# Nanobody design review: a DUF4102 domain-containing protein

An isoleucine in a loop of the target marked out this site, ringed by hydrophobic side chains from the nanobody's framework. The target was a DUF4102 domain-containing protein from Betaproteobacteria. Every structure and outcome here reflects a computed view of the interface, and none was measured in a laboratory.

Target sequence: MKLSKQQKEDLIKELSLPWGSVNLMCDGYLVSLNVERKTAMTFRVYTYVNGLMKAAWVIGSNPAPEQKFLRQSVRPNLSPAKRSKMEKALGKRHVSKDPYFSGSYTIYLPDWSTGKAAINHLCKVCESITIPSKAEAQAIIEAGAAAAKQSKESKHESEEQRAAA

Starting nanobody: EVQLVESGGGVVQPGRSLRLSCAASGFTLSSYYMHWVRQAPGKGLEWIGNIGSDGSTDYNPSLKSLVTISRDDSTNTLYLQMNSLRAEDTAIYYCARMEDFYYGESPFSEYWGKGTLVTVSS

Co-folded model of the target and the binder:
Amino acid sequence: MKLSKQQKEDLIKELSLPWGSVNLMCDGYLVSLNVERKTAMTFRVYTYVNGLMKAAWVIGSNPAPEQKFLRQSVRPNLSPAKRSKMEKALGKRHVSKDPYFSGSYTIYLPDWSTGKAAINHLCKVCESITIPSKAEAQAIIEAGAAAAKQSKESKHESEEQRAAA
Amino acid sequence: EVQLVESGGGVVQPGRSLRLSCAASGFTLSSYYMHWVRQAPGKGLEWIGNIGSDGSTDYNPSLKSLVTISRDDSTNTLYLQMNSLRAEDTAIYYCARMEDFYYGESPFSEYWGKGTLVTVSS
Repeated sequence: MKLSKQQKEDLIKELSLPWGSVNLMCDGYLVSLNVERKTAMTFRVYTYVNGLMKAAWVIGSNPAPEQKFLRQSVRPNLSPAKRSKMEKALGKRHVSKDPYFSGSYTIYLPDWSTGKAAINHLCKVCESITIPSKAEAQAIIEAGAAAAKQSKESKHESEEQRAAA
Repeated sequence: EVQLVESGGGVVQPGRSLRLSCAASGFTLSSYYMHWVRQAPGKGLEWIGNIGSDGSTDYNPSLKSLVTISRDDSTNTLYLQMNSLRAEDTAIYYCARMEDFYYGESPFSEYWGKGTLVTVSS
């Protein structure tokens, strides 16, 4: 099942607004895209799957089906500043040939620069995308948040007890 | 500002041990789940393990017998002890702060150190 051209345009329009929010059923998962403040000066579009973004999804060596809804981010092993410093000291060819200096790594992240990028990605990787009813989406979000909140509260209580001791 | 700085990497002979450090600033280490992750040249990331706020540890089963994660709350420093090092342990080692995030909370964030290179060579 695919989104129509008009449906895509409407979703992208919503995601161009501060605090814009959409929900999609993607291959049996609720995928939420929310425009949220990353810094005082910037907004990005954030992905949640069944009401949650798990740290475990970030690393590719622990595969999870939810990773397909996330942005693959390739990062250099060295920051641009450190790479430049090393190139100055050792030469560009030396730095480019050494796997440590020239290498990169891949992680899976929930944040997108635009709603268009996020929507296009979902359309590319998903076999079925539909727009759920508001009630259906809210129920899944609340179930996910409640389960995760309960786990977080147990962790917090343990820390509190340890500190008091 | 959250910062993580790994140190202790270098060249080490096979069979030896090495302890890596991760100095944290801008937050209290013991309030978060902290992770060690590595990347061998030309390979994907490999999760090594984590330490939770209660001090509990969890490890990649393939590495469990070779590594120990600990922390020193007084210096806000995370440690990775690696034993019986082999050539295949040659990698860039990263520490990271990563937590689960829920719909309606603050946006997801992840903080990584710059990495420290460990080369296992005779």

Numbering runs sequentially along each chain, without an antibody scheme. The isoleucine, target Ile59, lay against binder Val37, Leu45 and Trp112. The binder's CDR3 loop formed hydrogen bonds to the backbone of target Gly51, Met53 and Ala55 and covered the neighbouring helix and strand residues. Each round was made from and compared with the best design so far, called the reference, initially the starting nanobody.

## The CDR3 contact patch and the CDR1 edge

Round 1 changed binder Tyr33 to Asn and Glu110 to Tyr. Following these mutations, predicted binding was essentially unaltered. In CDR3, Tyr110 still rested on target Leu109 but gave up the salt bridge to target Arg75. In CDR1, Asn33 lost a faint contact with target Lys155. Elsewhere, binder Phe108 reached target Tyr46, and binder Leu45 lost its backbone hydrogen bond to target Ser61. The salt bridge appeared dispensable, although one mutation could have offset the other. Neither was kept.

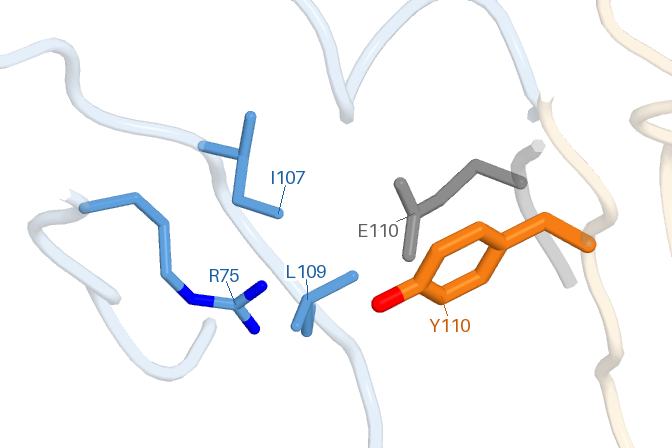
Binder Glu110 to Tyr, with the old side chain in gray, the new one in orange and target Arg75, Ile107 and Leu109 in blue. Dashes in these pictures mark polar contacts in a single prediction; the text goes by what most predictions agree on, which may be fewer bonds.

Round 2 changed binder Phe108 to Leu in CDR3. According to the prediction, this variant bound far worse than the reference. The phenyl ring had sat in a hydrophobic patch formed by target Met53, Val58 and Pro110, and with leucine the binder could not be placed reliably. Leucine is also nonpolar, so the patch probably depended on the ring's size and flat shape.

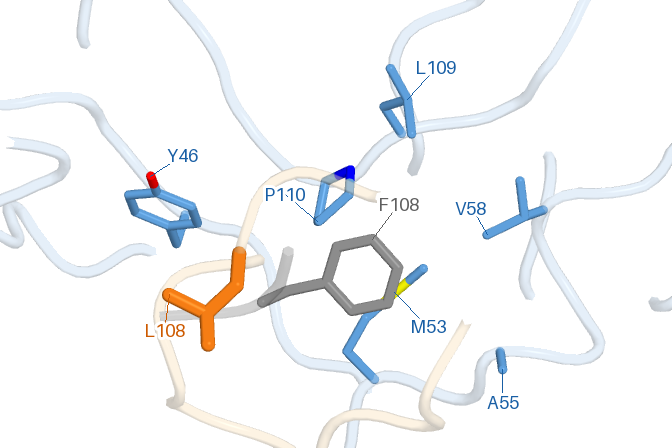
Binder Phe108 to Leu, laid onto the reference pose, with target Tyr46, Met53, Val58 and Pro110.

In round 3, for binder Ser30 to Val, the model expected binding to hold. Neither side chain at this CDR1 position engaged the target consistently, so valine apparently had nothing to bury against. Elsewhere, the backbone of binder Gly115 gained a hydrogen bond to target Lys82, while binder Tyr102 left target Lys152. The reference stood.

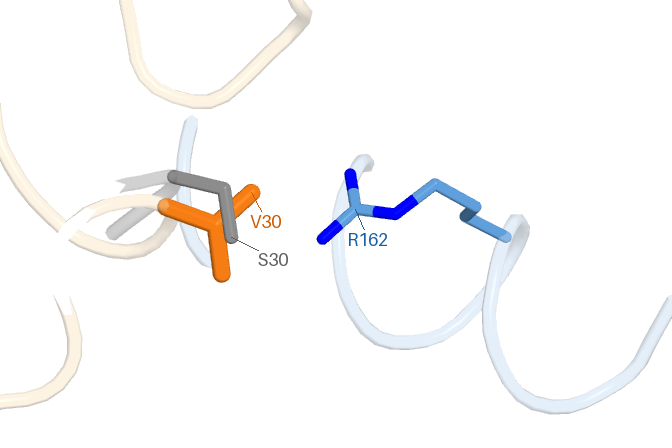
Binder Ser30 to Val, with target Arg162.

In round 4, as a result of changing binder Phe108 to Tyr, predicted affinity declined. The ring kept target Val58 and Pro110 and added Tyr46 and Leu109, but lost Met53. A hydroxyl is costly to bury without a partner, and it may have steered the ring away from the methionine. Aromatic character alone seemed insufficient, and phenylalanine stayed.

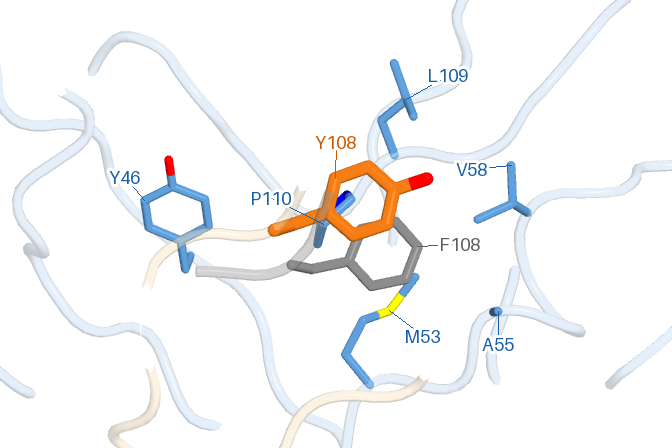
Binder Phe108 to Tyr, with target Tyr46, Met53, Val58, Leu109 and Pro110.

Round 5 combined binder Asp100 to Trp with Glu110 to Gln, both in CDR3. Following these mutations, predicted binding was sharply reduced, and no dependable placement emerged. Asp100 had lain against target Lys54 and hydrogen-bonded to the backbone of target Ala55, a role suited to a small carboxylate and hard for a bulky indole to fill. Glutamine removed the charge facing target Arg75. Round 1 made the tryptophan the likelier cause, but neither mutation was tested alone.

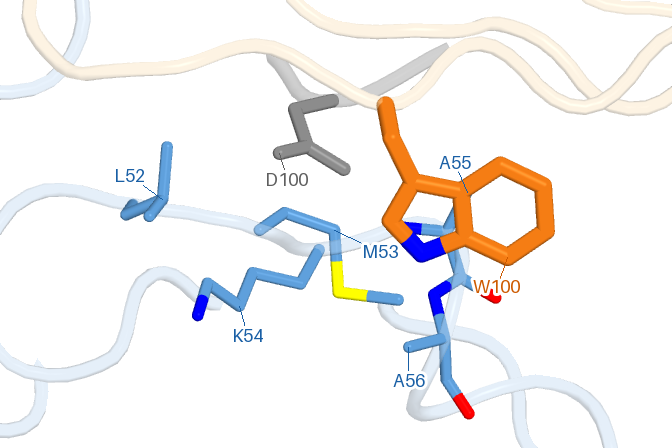
Binder Asp100 to Trp, laid onto the reference pose, with target Leu52 through Ala56.

Round 6 changed binder Tyr33 to Asp. The variant was predicted to bind better than the reference, and replaced it. Tyrosine had only grazed target Lys155, and aspartate made no lasting contact, so direct contacts did not explain the gain. A negative charge in the vicinity of that lysine may have helped, as may an effect on the binder's own loops.

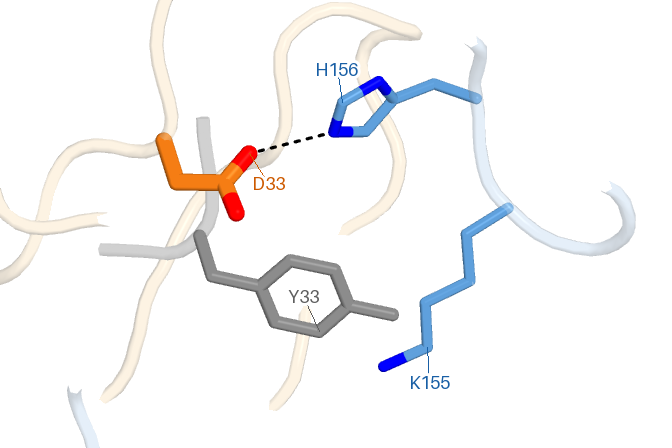
Binder Tyr33 to Asp, with target Lys155 and His156.

## The target's strands and the rim near Lys155

In round 7, for binder Tyr103 to Ile with Glu110 to Asp, the model expected binding to stay level. In CDR3, Ile103 lost the hydrogen bond to target Ser21 and the contact with Ser32. It still lay against target Asn34, Tyr48, Gly51 and Ile141 and kept the backbone pairing with Gly51. The shorter Asp110 held the salt bridge to target Arg75 but left target Leu109, which binder Phe108 picked up. New hydrogen bonds, from binder Tyr94 to target Asn77 and from the binder's Gly115 backbone to target Tyr100, may have compensated. Neither mutation was carried forward.

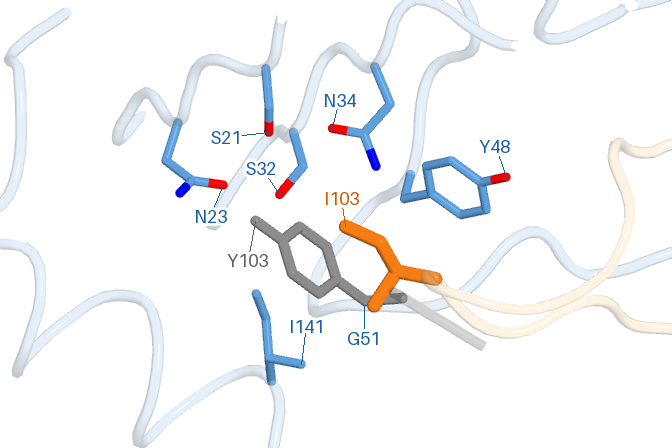
Binder Tyr103 to Ile, with target Ser21, Ser32, Asn34, Tyr48, Gly51 and Ile141.

Round 8 changed binder Leu29 to Ile and Asp33 to Tyr, both in CDR1. As a result, much predicted affinity was lost. Position 29 stayed off the target, and the restored tyrosine again skimmed target Lys155, so the contacts offered little explanation. Undoing round 6 probably contributed, and the branched isoleucine may also have disturbed the loop's internal packing. Leu29 and Asp33 remained.

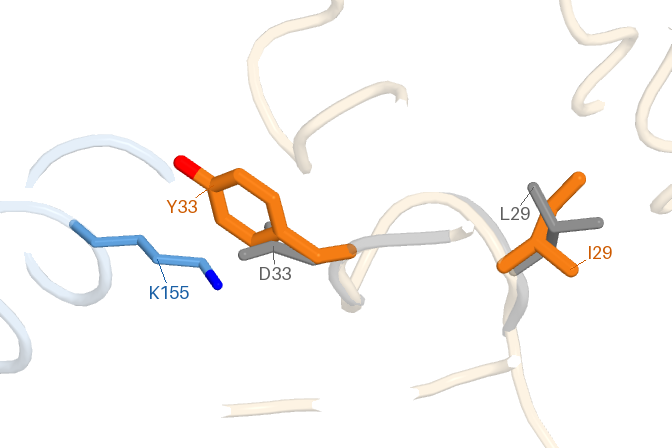
Binder Asp33 to Tyr and Leu29 to Ile, with the earlier binder laid onto the new pose and target Lys155 drawn.

In round 9, following the mutation of binder Ser53 to Leu, modelled binding was about the same. This CDR2 position went from no regular contact to a glancing one with target Lys155. A flexible, charged side chain presumably offered leucine little to settle on, and the serine stayed.

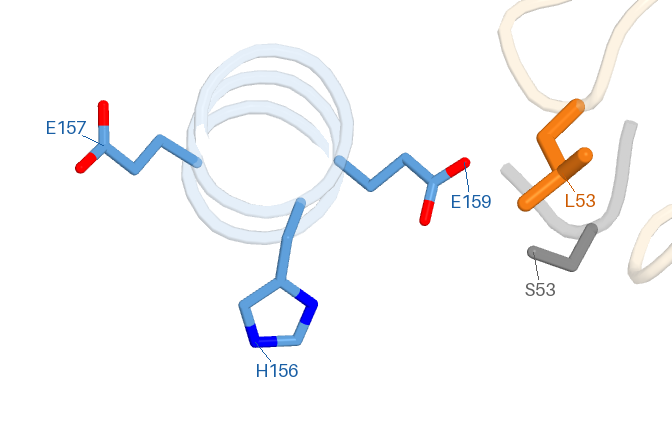
Binder Ser53 to Leu, with target His156, Glu157 and Glu159.

Round 10 changed binder Tyr32 to Gly. According to the prediction, the variant bound much like the reference, and it was not adopted. Neither residue made a persistent target contact, which suggested that this CDR1 ring contributed little to the interface.

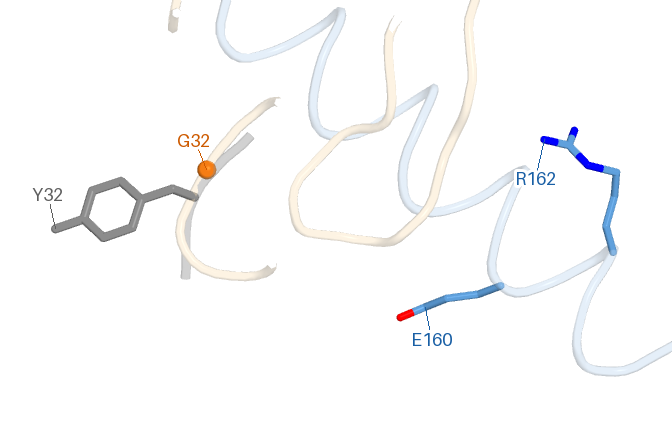
Binder Tyr32 to Gly, with target Glu160 and Arg162.

## The CDR3 tip and its flanks

In round 11, for binder Asp54 to Gln with Tyr102 to Trp, the model expected binding to fall. In CDR2, position 54 traded a marginal contact with target Lys155 for one with Glu159. In CDR3, tryptophan kept target Leu52 but exchanged Ala148 and Lys152 for Ala145. Binder Thr90 also met target Tyr100. Either the lost negative charge or the larger ring could have been responsible, and both mutations were dropped.

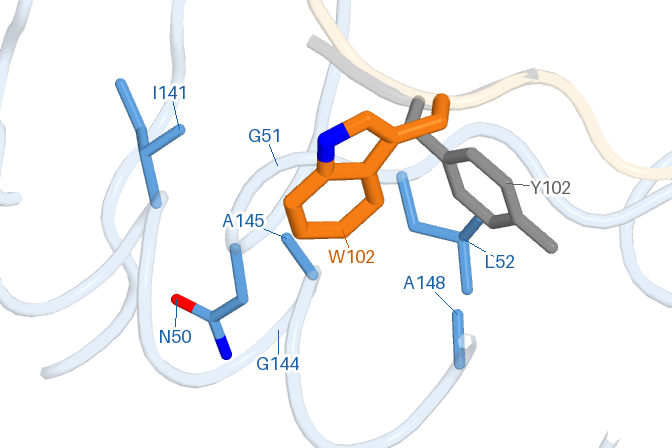
Binder Tyr102 to Trp, with target Leu52, Ile141, Ala145 and Ala148.

Round 12 changed binder Tyr102 to Val and Glu105 to Ser, both in CDR3. As a result, predicted affinity was gained, and the variant became the reference. Val102 kept target Leu52 and moved from Ala148 and Lys152 to Ala145. Tryptophan had found the same partners, so those alone could not explain the gain, although compact valine may have fitted them more comfortably. Glu105 had brushed target Glu36 and Tyr48, whereas serine brushed only Tyr48, possibly easing crowding or repulsion between the acids. The credit belonged to the pair.

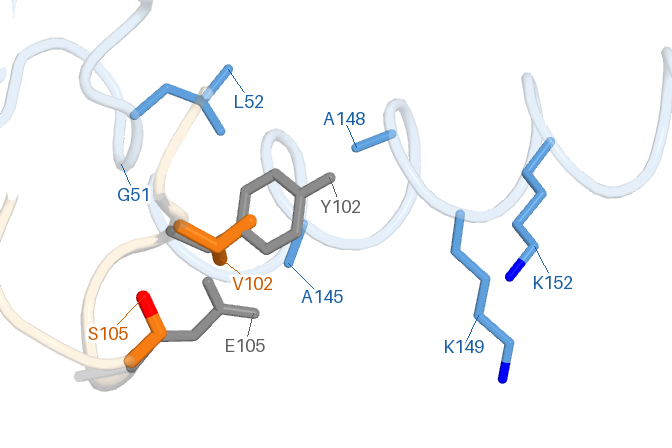
Binder Tyr102 to Val and Glu105 to Ser, with target Leu52, Ala145, Ala148 and Lys152.

In round 13, following the mutation of binder Ser105 to Asp, predicted binding was effectively unaltered. Aspartate kept the light contact with target Tyr48 and restored the one with Glu36, while binder Tyr103 gained a hydrogen bond to target Asn34. A short acid therefore seemed tolerable here, which weakened simple charge repulsion as the explanation for round 12. Ser105 was retained.

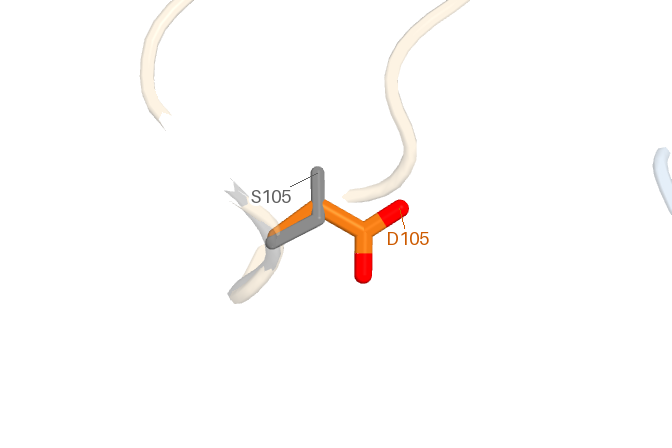
Binder Ser105 to Asp, with no target residue close enough to be drawn.

Round 14 changed binder Ser106 to Ala. The variant was predicted to bind about as well as the reference, which stood. This CDR3 serine had only skirted target Tyr48, and alanine skirted Glu36 as well. Farther away, binder Ser56 gained a hydrogen bond to target Lys155. The hydroxyl at position 106 appeared to matter little.

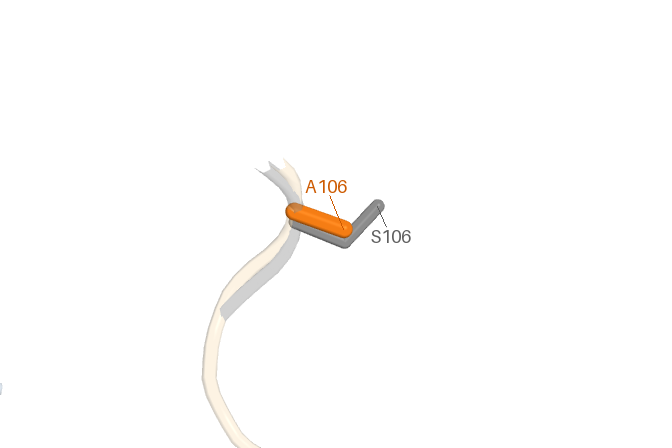
Binder Ser106 to Ala, with no target residue near enough to show.

In round 15, for binder Glu99 to Tyr, the model expected binding to fall steeply. Both side chains made only slight contact with target Met53 and Ala55, and tyrosine added a similar one with Glu160, which did not account for the loss. The position lay between the CDR3 contact residues Met98 and Asp100, so the glutamate may have supported the loop's shape. It stayed in place.

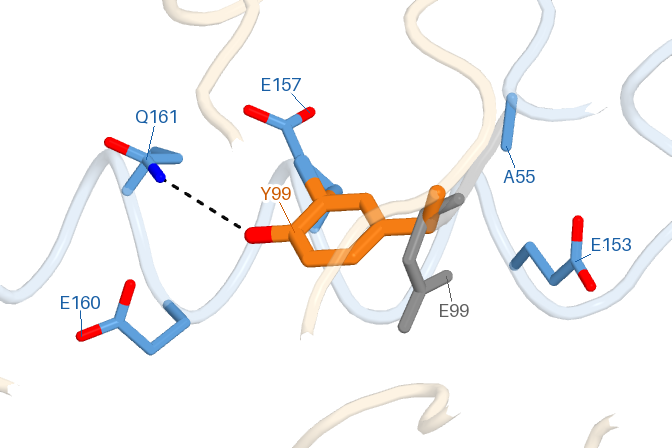
Binder Glu99 to Tyr, with target Ala55, Glu153, Glu157, Glu160 and Gln161.

Round 16 changed binder Ser109 to Asp, and predicted affinity was neither appreciably gained nor lost. Although its CDR3 neighbours Phe108 and Glu110 both engaged the target, neither residue at position 109 did so steadily. The side chain probably pointed away from the interface, and the mutation was not kept.

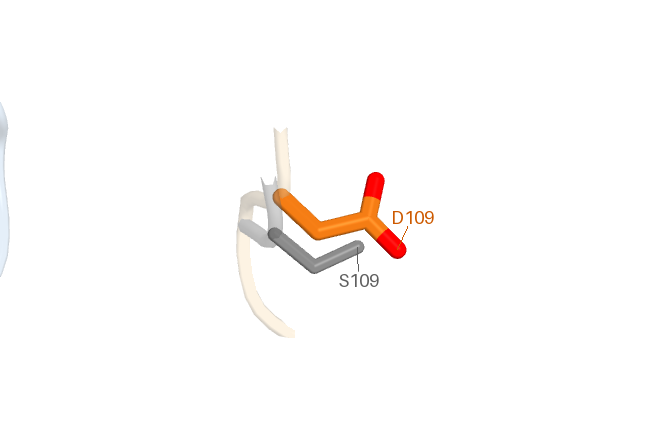
Binder Ser109 to Asp, with no target residue within drawing distance.

## The whole interface

The best design came from round 12 and carried binder Tyr33 to Asp, Tyr102 to Val and Glu105 to Ser. It was predicted to bind far better than the starting nanobody, with moderate confidence in the modelled interface.

Final sequence: EVQLVESGGGVVQPGRSLRLSCAASGFTLSSYDMHWVRQAPGKGLEWIGNIGSDGSTDYNPSLKSLVTISRDDSTNTLYLQMNSLRAEDTAIYYCARMEDFVYGSSPFSEYWGKGTLVTVSS

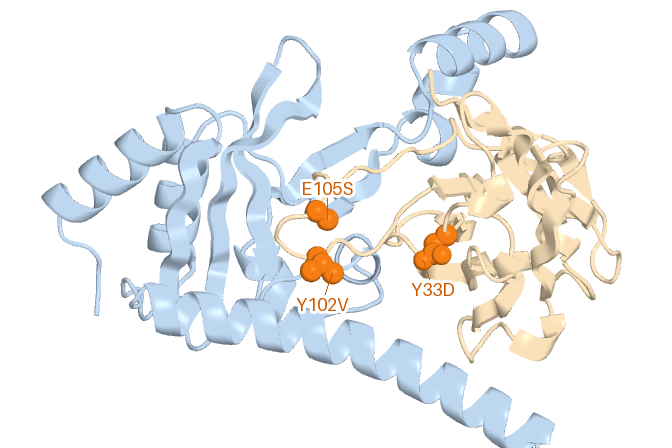
The final complex, with the target in pale blue, the binder in pale orange and the side chains that differ from the start as orange spheres.

The predictions favored a binder that engaged this target with both framework and CDR3. Binder Val37, Leu45, Trp47 and Trp112 gave target Ile59 a hydrophobic surround. Binder Gln39 and Tyr94 met target Tyr105, and binder Pro41, Ile92 and Leu117 met target Tyr100. These framework positions were never mutated, so their importance was inferred from structure alone.

In CDR3, the clearest preference was for phenylalanine at 108, against target Met53, Val58 and Pro110. The predictions also favored keeping binder Glu99 and, less certainly, Asp100 beside target Lys54 and Ala55. Compact Val102 and small, polar Ser105 were favored together. In paired mutations, binder position 103 accepted isoleucine with its backbone bond intact, and 110 accepted aspartate or tyrosine. At the rim, aspartate was preferred to tyrosine at binder position 33, while the mutations tried at 30, 32, 53, 106 and 109 made little difference.

The binder mutations to avoid, on these predictions, were leucine or tyrosine at 108, tyrosine at 99, and the pairs Trp100 with Gln110, Ile29 with Tyr33, and Gln54 with Trp102.